The starting design is a 121-residue nanobody set against an HPr(Ser) kinase/phosphorylase N-terminal domain-containing protein from a Clostridiales bacterium. Every structure and binding outcome here is a computed prediction, not a measurement.

Target, possibly a single domain: MTVNKAINSLSLEIINLTDGDRNIDGGYTGDLLSWVMGKAFYGDAWITIMSNVNILAVSSLLDFSCIILAENVEISDELKAMAAQKGINLLRSEKSSYTLCTELGKLL

Starting nanobody: QVQLVESGGGLVQAGGSLRLSCAASGFPFSERPMWWYRQAPGKEREWVAAINSKTGEAWYADSVKGRFTISRDNAKNTVYLQMNSLKPEDTAVYYCNVKPRPESLIRRNYWGQGTQVTVSA

Folding the sequences together gives this model.
Amino acid sequence: MTVNKAINSLSLEIINLTDGDRNIDGGYTGDLLSWVMGKAFYGDAWITIMSNVNILAVSSLLDFSCIILAENVEISDELKAMAAQKGINLLRSEKSSYTLCTELGKLL
Amino acid sequence: QVQLVESGGGLVQAGGSLRLSCAASGFPFSERPMWWYRQAPGKEREWVAAINSKTGEAWYADSVKGRFTISRDNAKNTVYLQMNSLKPEDTAVYYCNVKPRPESLIRRNYWGQGTQVTVSA
């Protein structure tokens, strides 16, 4: 399962796409940074409603395959620009975190 | 072969300080984020700190923020944890960690053997 295939299967909006061939090795959902840092794994697709710039630093440290922003959360121009600068696959969906986890889980 | 060796643990009174070291070998250390975890008796291993490979940007668990500082020396392939204002609840075995990366030969989490830190009241 690649980021490109997940975009197509889940109808994800592309905010920044640096490497669509990146493999998705698992998934994590969470909105508390310290829990994400302690429990998520490399190659996870990270489903979250947090849209502050700190999510990009966390993604870089954990080497996530992508970030999927749930519930059509607002995205600043700064977040988009920094995602491109850091080479992070940043995606958005109108779906809830629960729905995204359920649908992504069927694909993995 | 990936190898991580922690050192610098010991017995210290509350309010004291210790500096932990983790010597790393067998992988491109300067390209990898490094992590510290700890495990107290009867508890799950918990995340403590992490440091980025290029920028030196660091992240801390809330329980240690402001007291602990992670740093690295890429010339010595070593990551450090400076622990100040130690409390009895910091008593644990401390482990350094490097996480897997798909495009490298690092296929699993690697952990050191750990170093014991004991903080007495």
């Amino acid at each position: 399962m690649t980021v490109n295939k997940a975009i197509n299967s889940l109808s994800l909006e592309i905010i920044n796409l640096t490497d669509g061939d990146r493999n998705i090795d698992g998934g994590y959902t969470g909105d508390l940074l310290s829990w994400v840092m302690g429990k998520a794994f490399y190659g996870d697709a990270w489903i979250t409603i947090m849209s502050n710039v700190n999510i990009l630093a966390v993604s870089s440290l954990l080497d996530f395959s992508c970030i999927i922003l749930a519930e059509n959360v607002e995205i600043s121009d700064e977040l988009k620009a920094m995602a491109a600068q850091k080479g992070i696959n940043l995606l958005r969906s109108e779906k809830s975190s629960y729905t995204l986890c359920t649908e992504l889980g069927k694909l993995l | 072969q990936v190898q991580l060796v922690e050192s610098g643990g010991g017995l210290v009174q509350a309010g004291g300080s210790l500096r932990l070291s983790c010597a790393a070998s067998g992988f491109p250390f300067s390209e990898r984020p490094m992590w510290w975890y700890r495990q107290a008796p009867g508890k799950e291993r918990e995340w403590v700190a992490a440091i980025n490979s290029k920028t030196g940007e660091a992240w801390y668990a809330d329980s240690v923020k402001g007291r602990f500082t992670i740093s690295r020396d890429n010339a010595k392939n070593t990551v450090y944890l400076q622990m100040n204002s130690l409390k009895p609840e910091d008593t644990a075995v401390y482990y350094c960690n490097v996480k897997p990366r798909p495009e490298s030969l690092i296929r699993r989490n690697y952990w050191g053997q750990g170093t014991q830190v004991t903080v007495s009241a």

Residues are numbered sequentially along each chain, without an antibody numbering scheme. The nanobody sits mostly on helices. Its Pro33 (CDR1) and Asn52 (CDR2) rest on target Leu61, while Trp35, Trp47 and Trp59 surround target Met37. In CDR3, Lys99 meets target Leu62, Pro100 and Pro102 lie against target Tyr42, and Glu103 sits near the like-charged target Asp63.

All mutations are in the nanobody. Each trial builds on, and is compared with, the best design so far: the baseline.

## Trial 1: Positions 33 and 107

Does Pro33→Leu + Arg107→Ile make the nanobody bind better?

Result: No, it is predicted to bind worse. Pro33 normally touches target Leu61, and CDR3's Arg107 has no stable contact. The variant has no reliable placement on the target, and either mutation could be responsible.

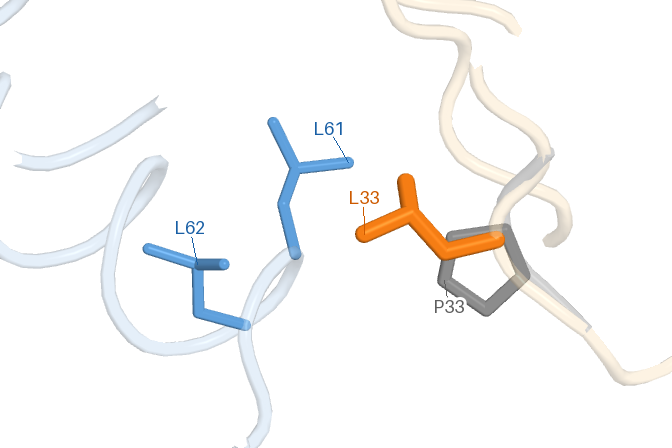
Pro33→Leu overlaid on the earlier pose near target Leu61 and Leu62, with the old side chain gray, the new one orange and the target blue. In every panel, a dashed line is a polar contact in that particular model; only those that persist from model to model count as bonds in the text.

## Trial 2: Position 51

Does Ile51→Asp compromise recognition of the target?

Result: No, predicted recognition is about the same. Ile51 in CDR2 has no lasting target contact, and aspartate only grazes target Leu61, which may explain why the charge matters little. The baseline stays.

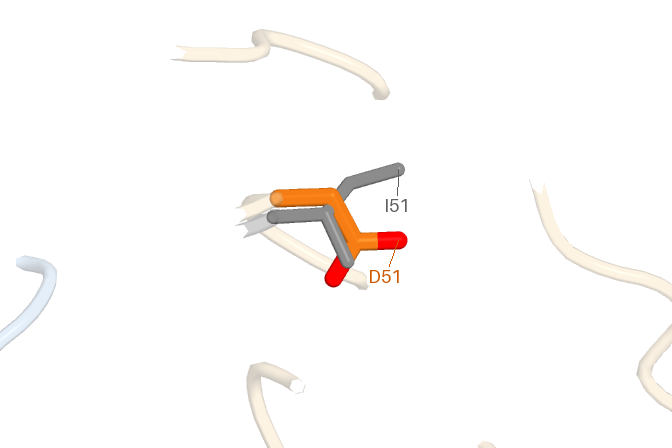
Ile51→Asp, with no target residue near enough to draw.

## Trial 3: Positions 35 and 109

Does Trp35→Pro + Asn109→Leu tend to improve or spoil binding?

Result: It tends to spoil predicted binding. In the baseline, CDR1's Trp35 spans target Met37, Leu61 and Leu62, while CDR3's Asn109 brushes target Phe41. The variant finds no convincing pose. Losing the broad indole ring is a plausible cause, though it is not isolated here.

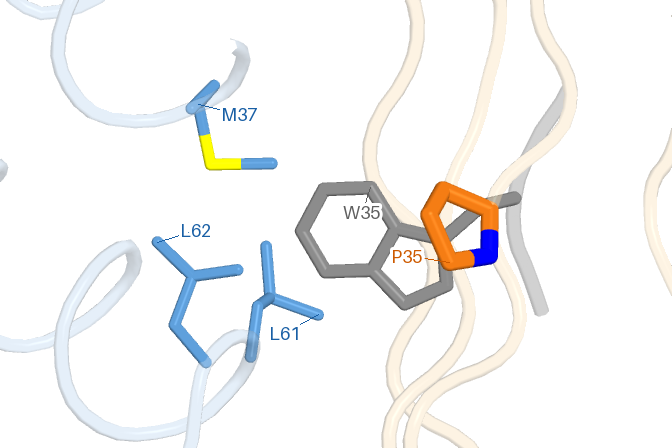
Trp35→Pro beside target Met37, Leu61 and Leu62.

## Trial 4: Position 51

Is binding any better with Ile51→Pro?

Result: No, modelled binding is worse. The pose becomes uncertain, although Ile51 has no steady contact to lose. Since aspartate is tolerated, the trouble may be proline's restricted backbone and missing amide hydrogen.

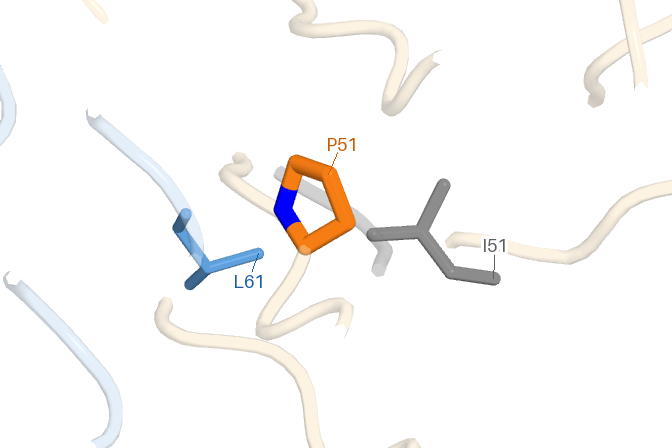
Ile51→Pro overlaid on the earlier pose near target Leu61.

## Trial 5: Positions 33 and 100

Does recognition suffer with Pro33→Trp + Pro100→Phe?

Result: Yes, it is predicted to suffer. Compact prolines resting on target Leu61 and Tyr42, respectively, give way to large aromatics, and no dependable pose emerges. Crowding is possible at either site.

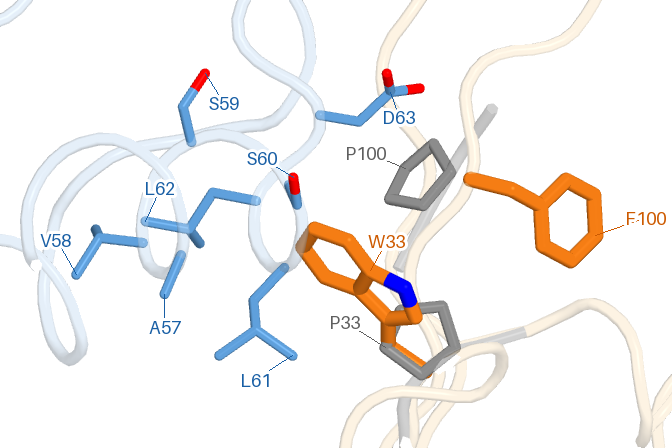
Pro33→Trp + Pro100→Phe overlaid on the earlier pose, near target residues including Ala57, Leu61 and Leu62.

## Trial 6: Position 35

Will Trp35→Val help or hurt binding?

Result: It is expected to hurt, and the nanobody no longer docks convincingly. Valine is hydrophobic but probably too small to bridge target Met37, Leu61 and Leu62 as tryptophan does.

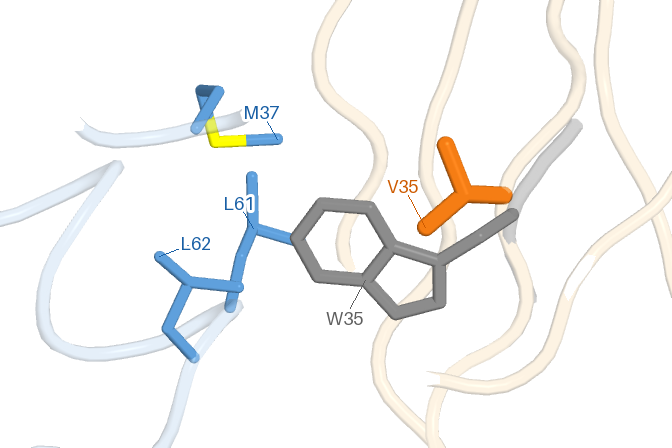
Trp35→Val beside target Met37, Leu61 and Leu62.

## Trial 7: Positions 102 and 107

Does Pro102→Gln + Arg107→Phe strengthen binding?

Result: No, predicted binding weakens. The pair removes a proline that lies on target Tyr42 and an arginine with no steady partner, leaving the pose unresolved. Glutamine may loosen CDR3, but its effect cannot be separated from phenylalanine's.

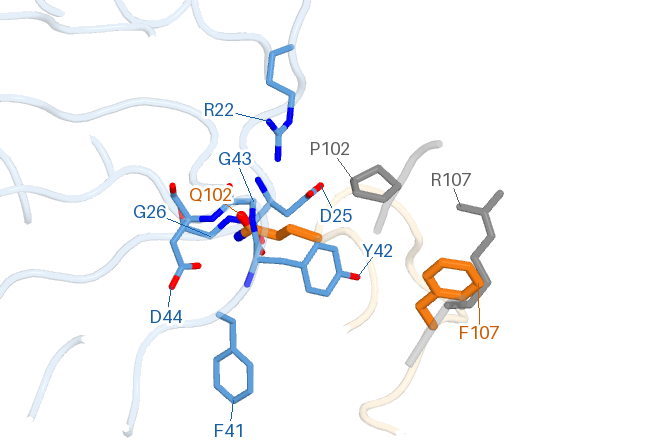
Pro102→Gln + Arg107→Phe overlaid on the earlier pose, near target residues including Asp25, Phe41, Tyr42 and Asp44.

## Trial 8: Position 107

Does Arg107→Lys get in the way of recognition?

Result: No, computed recognition is essentially unchanged. Both side chains are long and positive, and neither steadily engages the target. Elsewhere, nanobody Arg101 gains a salt bridge to target Asp63, without a clear benefit. The baseline keeps arginine.

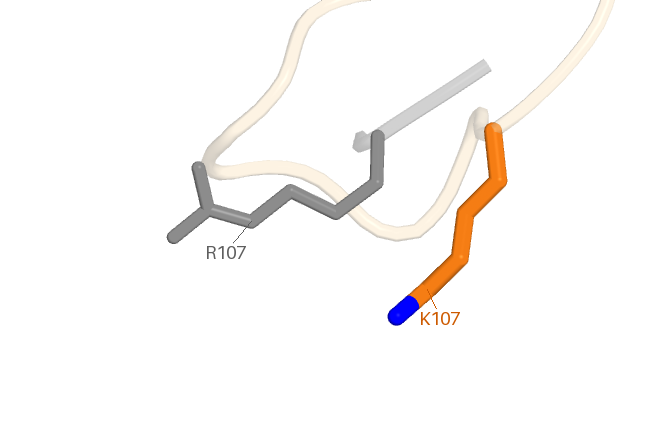
Arg107→Lys, with no target residue within drawing range.

## Trial 9: Position 35

Is Trp35→Arg likely to improve binding or spoil it?

Result: It spoils predicted binding, and no reliable pose remains. Arginine has length, but its charged tip is presumably a poor substitute for an indole against the nonpolar target residues Met37, Leu61 and Leu62.

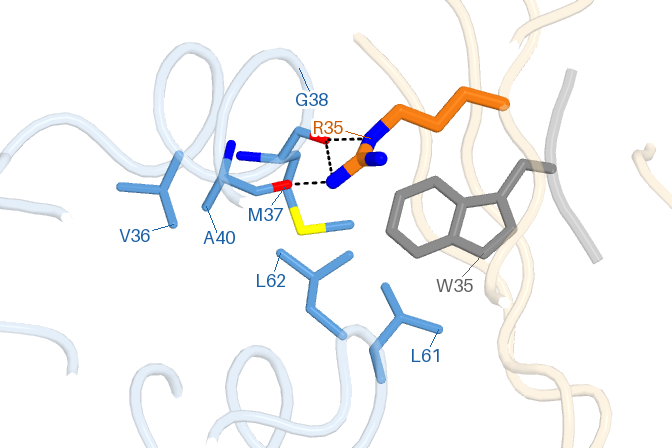
Trp35→Arg among target residues including Met37, Gly38, Leu61 and Leu62.

## Trial 10: Positions 35 and 102

Does the nanobody bind better with Trp35→Tyr + Pro102→Trp?

Result: No, it binds worse in the prediction, with no settled placement. Tyrosine offers a smaller ring to target Met37, Leu61 and Leu62, while tryptophan adds bulk where proline meets target Tyr42. Either could be the problem. The starting design remains the baseline.

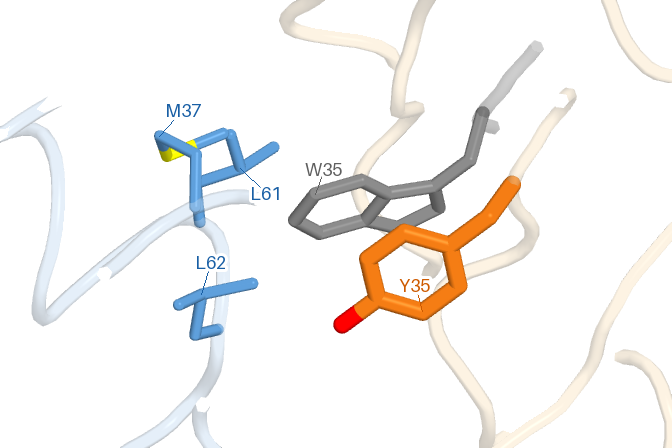
Trp35→Tyr beside target Met37, Leu61 and Leu62.

## Trial 11: Positions 57 and 100

Does Glu57→Asp + Pro100→Val compromise recognition?

Result: No, predicted recognition improves, and this becomes the baseline. In CDR2, Asp57 grazes target Leu61, whereas glutamate had no stable contact. Val100 only brushes target Phe41 and Tyr42, in place of proline's packing on Tyr42.

The larger change is a shift in pose. Nanobody Arg32 now lies against target Tyr42 and hydrogen-bonds to it, and Trp35 hydrogen-bonds to the backbone of target Met37. Pro33 and Trp35 leave target Leu61, and Lys99 leaves target Leu62. Removing a proline may let CDR3 settle differently, but neither mutation can be credited alone.

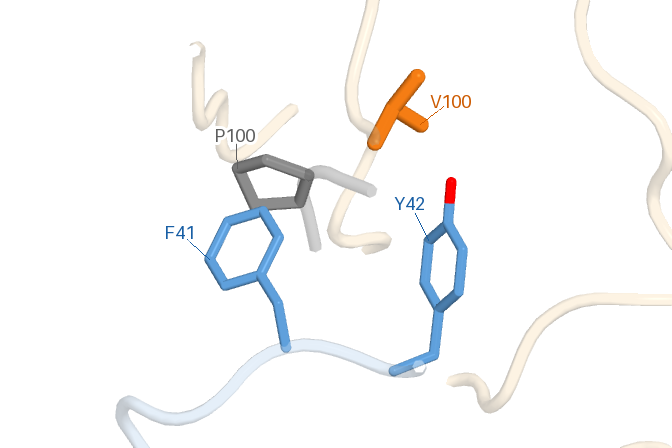
Pro100→Val near target Phe41 and Tyr42, with the old binder overlaid on the new pose.

## Trial 12: Position 104

Does Ser104→Pro tend to help or harm binding?

Result: It helps predicted binding and is carried forward. Neither residue holds a steady target contact in this comparison, so contacts do not explain the gain. Proline may stiffen CDR3 in a useful shape.

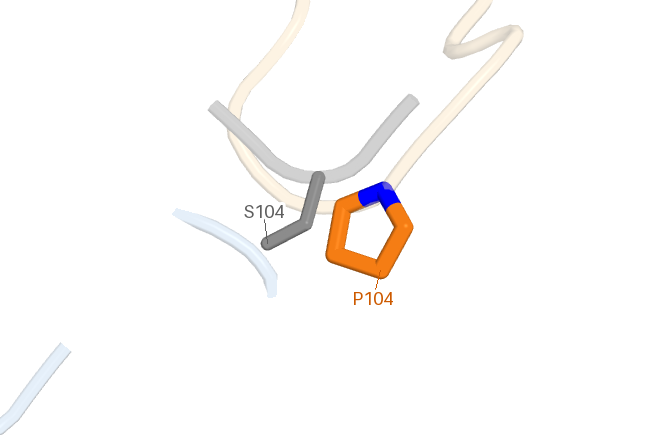
Ser104→Pro, with no target residue close enough to show.

## Trial 13: Position 107

Does Arg107→His make binding stronger?

Result: No, predicted binding is far worse. In the current baseline, Arg107 lies on target Phe41, hydrogen-bonds to the backbone of target Gly27 and forms a salt bridge with target Asp44. Histidine keeps only the Phe41 contact, probably because it is shorter and mostly uncharged. A position that looked idle in the starting pose now matters.

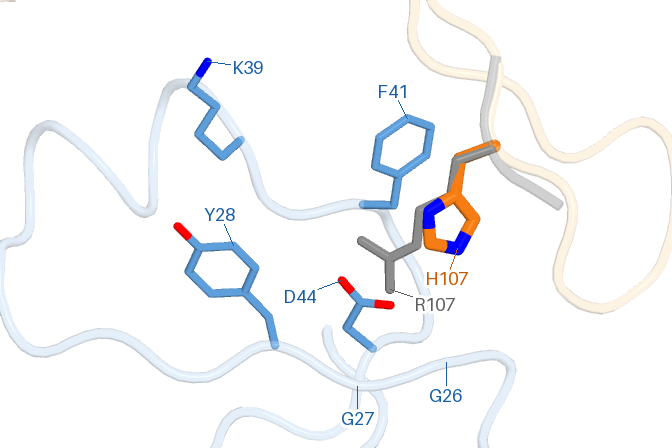
Arg107→His near target residues including Gly27, Phe41 and Asp44.

## Trial 14: Positions 52 and 101

Is recognition compromised by Asn52→Val + Arg101→Tyr?

Result: Yes, modelled recognition falls sharply. Valine still touches target Leu61 but lacks Asn52's hydrogen bonds to the backbone of target Ser60 and Leu61.

In the baseline, Arg101 packs against target Asp25, Phe41 and Tyr42, hydrogen-bonds to the Asp25 and Tyr42 backbone, and forms a salt bridge with Asp44. Tyrosine stays on this patch and hydrogen-bonds to Asp44, but loses the charge pairing and those backbone bonds. Nanobody Pro33 and Trp59 also lose touch with target Leu62 and Asn54, respectively. Lost polar contacts at either mutated site could explain the drop.

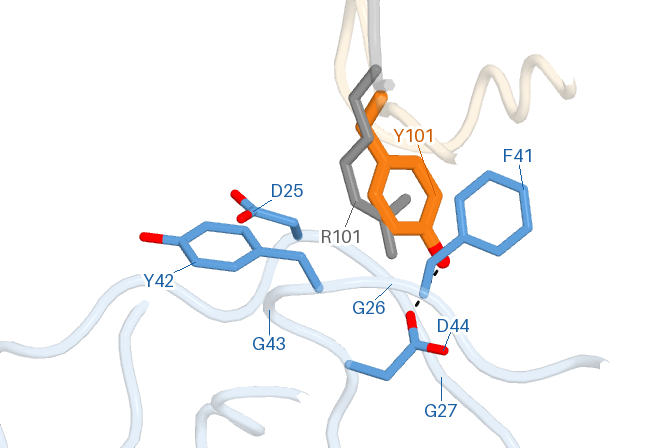
Arg101→Tyr near target residues including Asp25, Phe41, Tyr42 and Asp44.

## Trial 15: Position 33

Will Pro33→Ile improve binding or spoil it?

Result: It greatly improves predicted binding, giving a new baseline. Proline touches only target Leu62 in this pose, whereas isoleucine reaches Leu61 too. Better hydrophobic packing apparently outweighs the loss of nanobody Asn52's hydrogen bond to the backbone of target Ser60. The earlier leucine and tryptophan variants carried second mutations and came before the pose shift, so they are not direct comparisons.

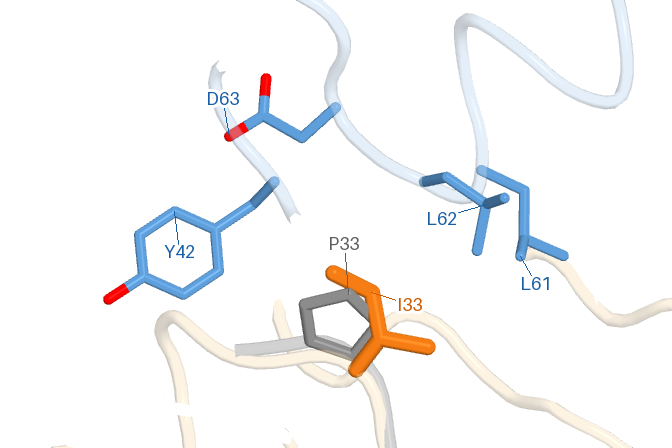
Pro33→Ile near target Tyr42, Leu61, Leu62 and Asp63.

## Trial 16: Position 99

Does Lys99→Phe give better binding?

Result: No, binding is expected to be much worse, and the pose becomes unreliable. Lys99 rests against target Lys39 and Phe41, presumably using its flexible hydrocarbon stem. A wide, rigid ring may not fit the same space.

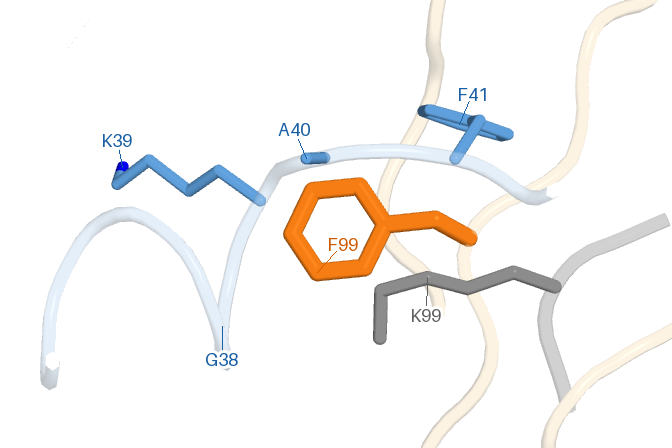
Lys99→Phe beside target Gly38, Lys39, Ala40 and Phe41.

## Trial 17: Position 32

Does Arg32→Tyr impair recognition?

Result: Yes, predicted recognition is severely impaired. Tyrosine keeps the packing against target Tyr42 but not the hydrogen bond. Nanobody Ile33 and Asn52 lose their packing on target Leu61, and Trp35 loses its bond to the Met37 backbone. New contacts from nanobody Tyr37, Trp59 and Asn109, to target Gly38, Leu61 and Phe41 respectively, do not compensate. Arg32 may help seat the wider interface.

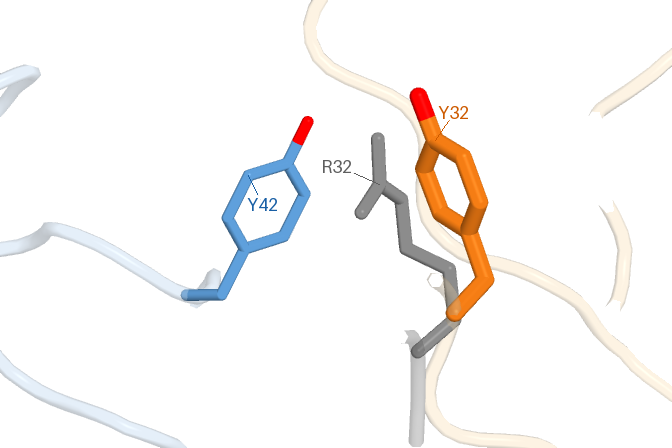
Arg32→Tyr beside target Tyr42.

## Trial 18: Positions 101 and 109

Does Arg101→Glu + Asn109→Ala tend to help or hurt?

Result: It hurts predicted binding badly, leaving no credible pose. Glutamate puts a negative charge where arginine engages target Asp25 and Asp44, while alanine replaces a residue that merely skims target Phe41. Charge repulsion is the likelier cause, though the mutations are not tested separately.

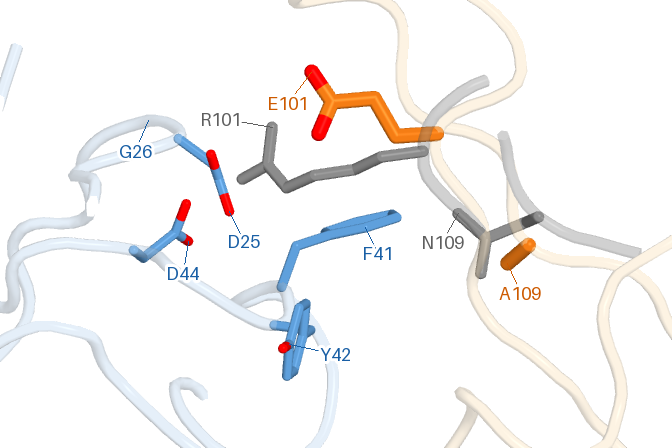
Arg101→Glu + Asn109→Ala near target Asp25, Gly26, Phe41, Tyr42 and Asp44.

## Trial 19: Position 32

Does Arg32→Lys make the nanobody bind better?

Result: No, computed binding is far worse. Lysine keeps the hydrogen bond to target Tyr42 but loses the packing, the reverse of tyrosine. Nanobody Asn52 and Lys99 also stop packing against target Leu61 and Lys39, respectively. Arginine's flat, hydrogen-bonding guanidinium group seems to do both jobs.

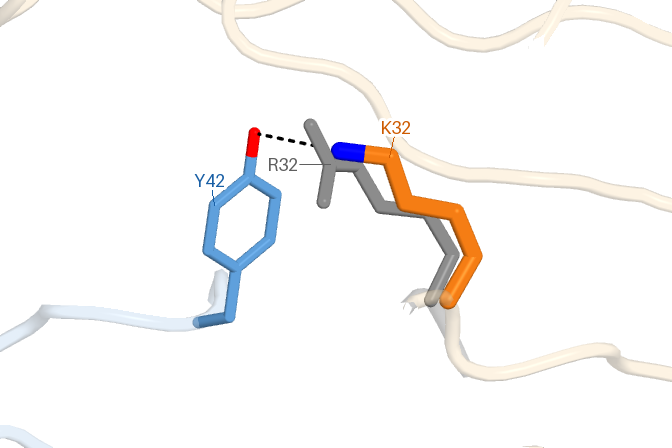
Arg32→Lys beside target Tyr42.

## What this target wants

The best design comes from trial 15 and carries Pro33→Ile + Glu57→Asp + Pro100→Val + Ser104→Pro. It has a confidently modelled interface and far better predicted binding than the start.

Final nanobody: QVQLVESGGGLVQAGGSLRLSCAASGFPFSERIMWWYRQAPGKEREWVAAINSKTGDAWYADSVKGRFTISRDNAKNTVYLQMNSLKPEDTAVYYCNVKVRPEPLIRRNYWGQGTQVTVSA

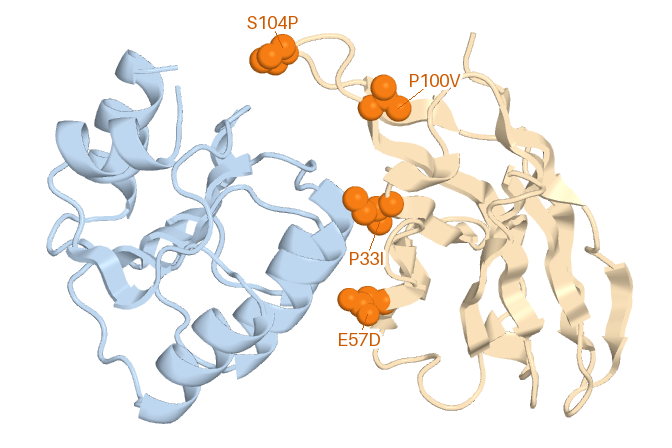
The final complex, with the target pale blue, the binder pale orange and side chains that differ from the start as orange spheres.

On the target's helices, the predictions favor hydrophobic cover: nanobody Ile33 on target Leu61 and Leu62, and tryptophans at 35, 47 and 59 around target Met37. Nanobody Trp35, Tyr37, Trp47 and Asn52 add hydrogen bonds to the target backbone, although 37, 47 and 59 go untested.

Around target Phe41, Tyr42 and Asp44, the predictions favor long, positive side chains that can both pack and make polar contacts. Nanobody Arg32 engages Tyr42, Arg101 and Arg107 pair with Asp44, and Lys99 lies along Phe41. Proline is favored at 104, where it ends up against target Asp25. Asp57 and Val100 are supported only as a pair.

The predictions argue against replacing Trp35, putting proline at 51 or a bulky ring at 99, and probably against a negative charge at 101. In the final pose, they favor keeping the arginines: even lysine falls well short at 32, as does histidine at 107.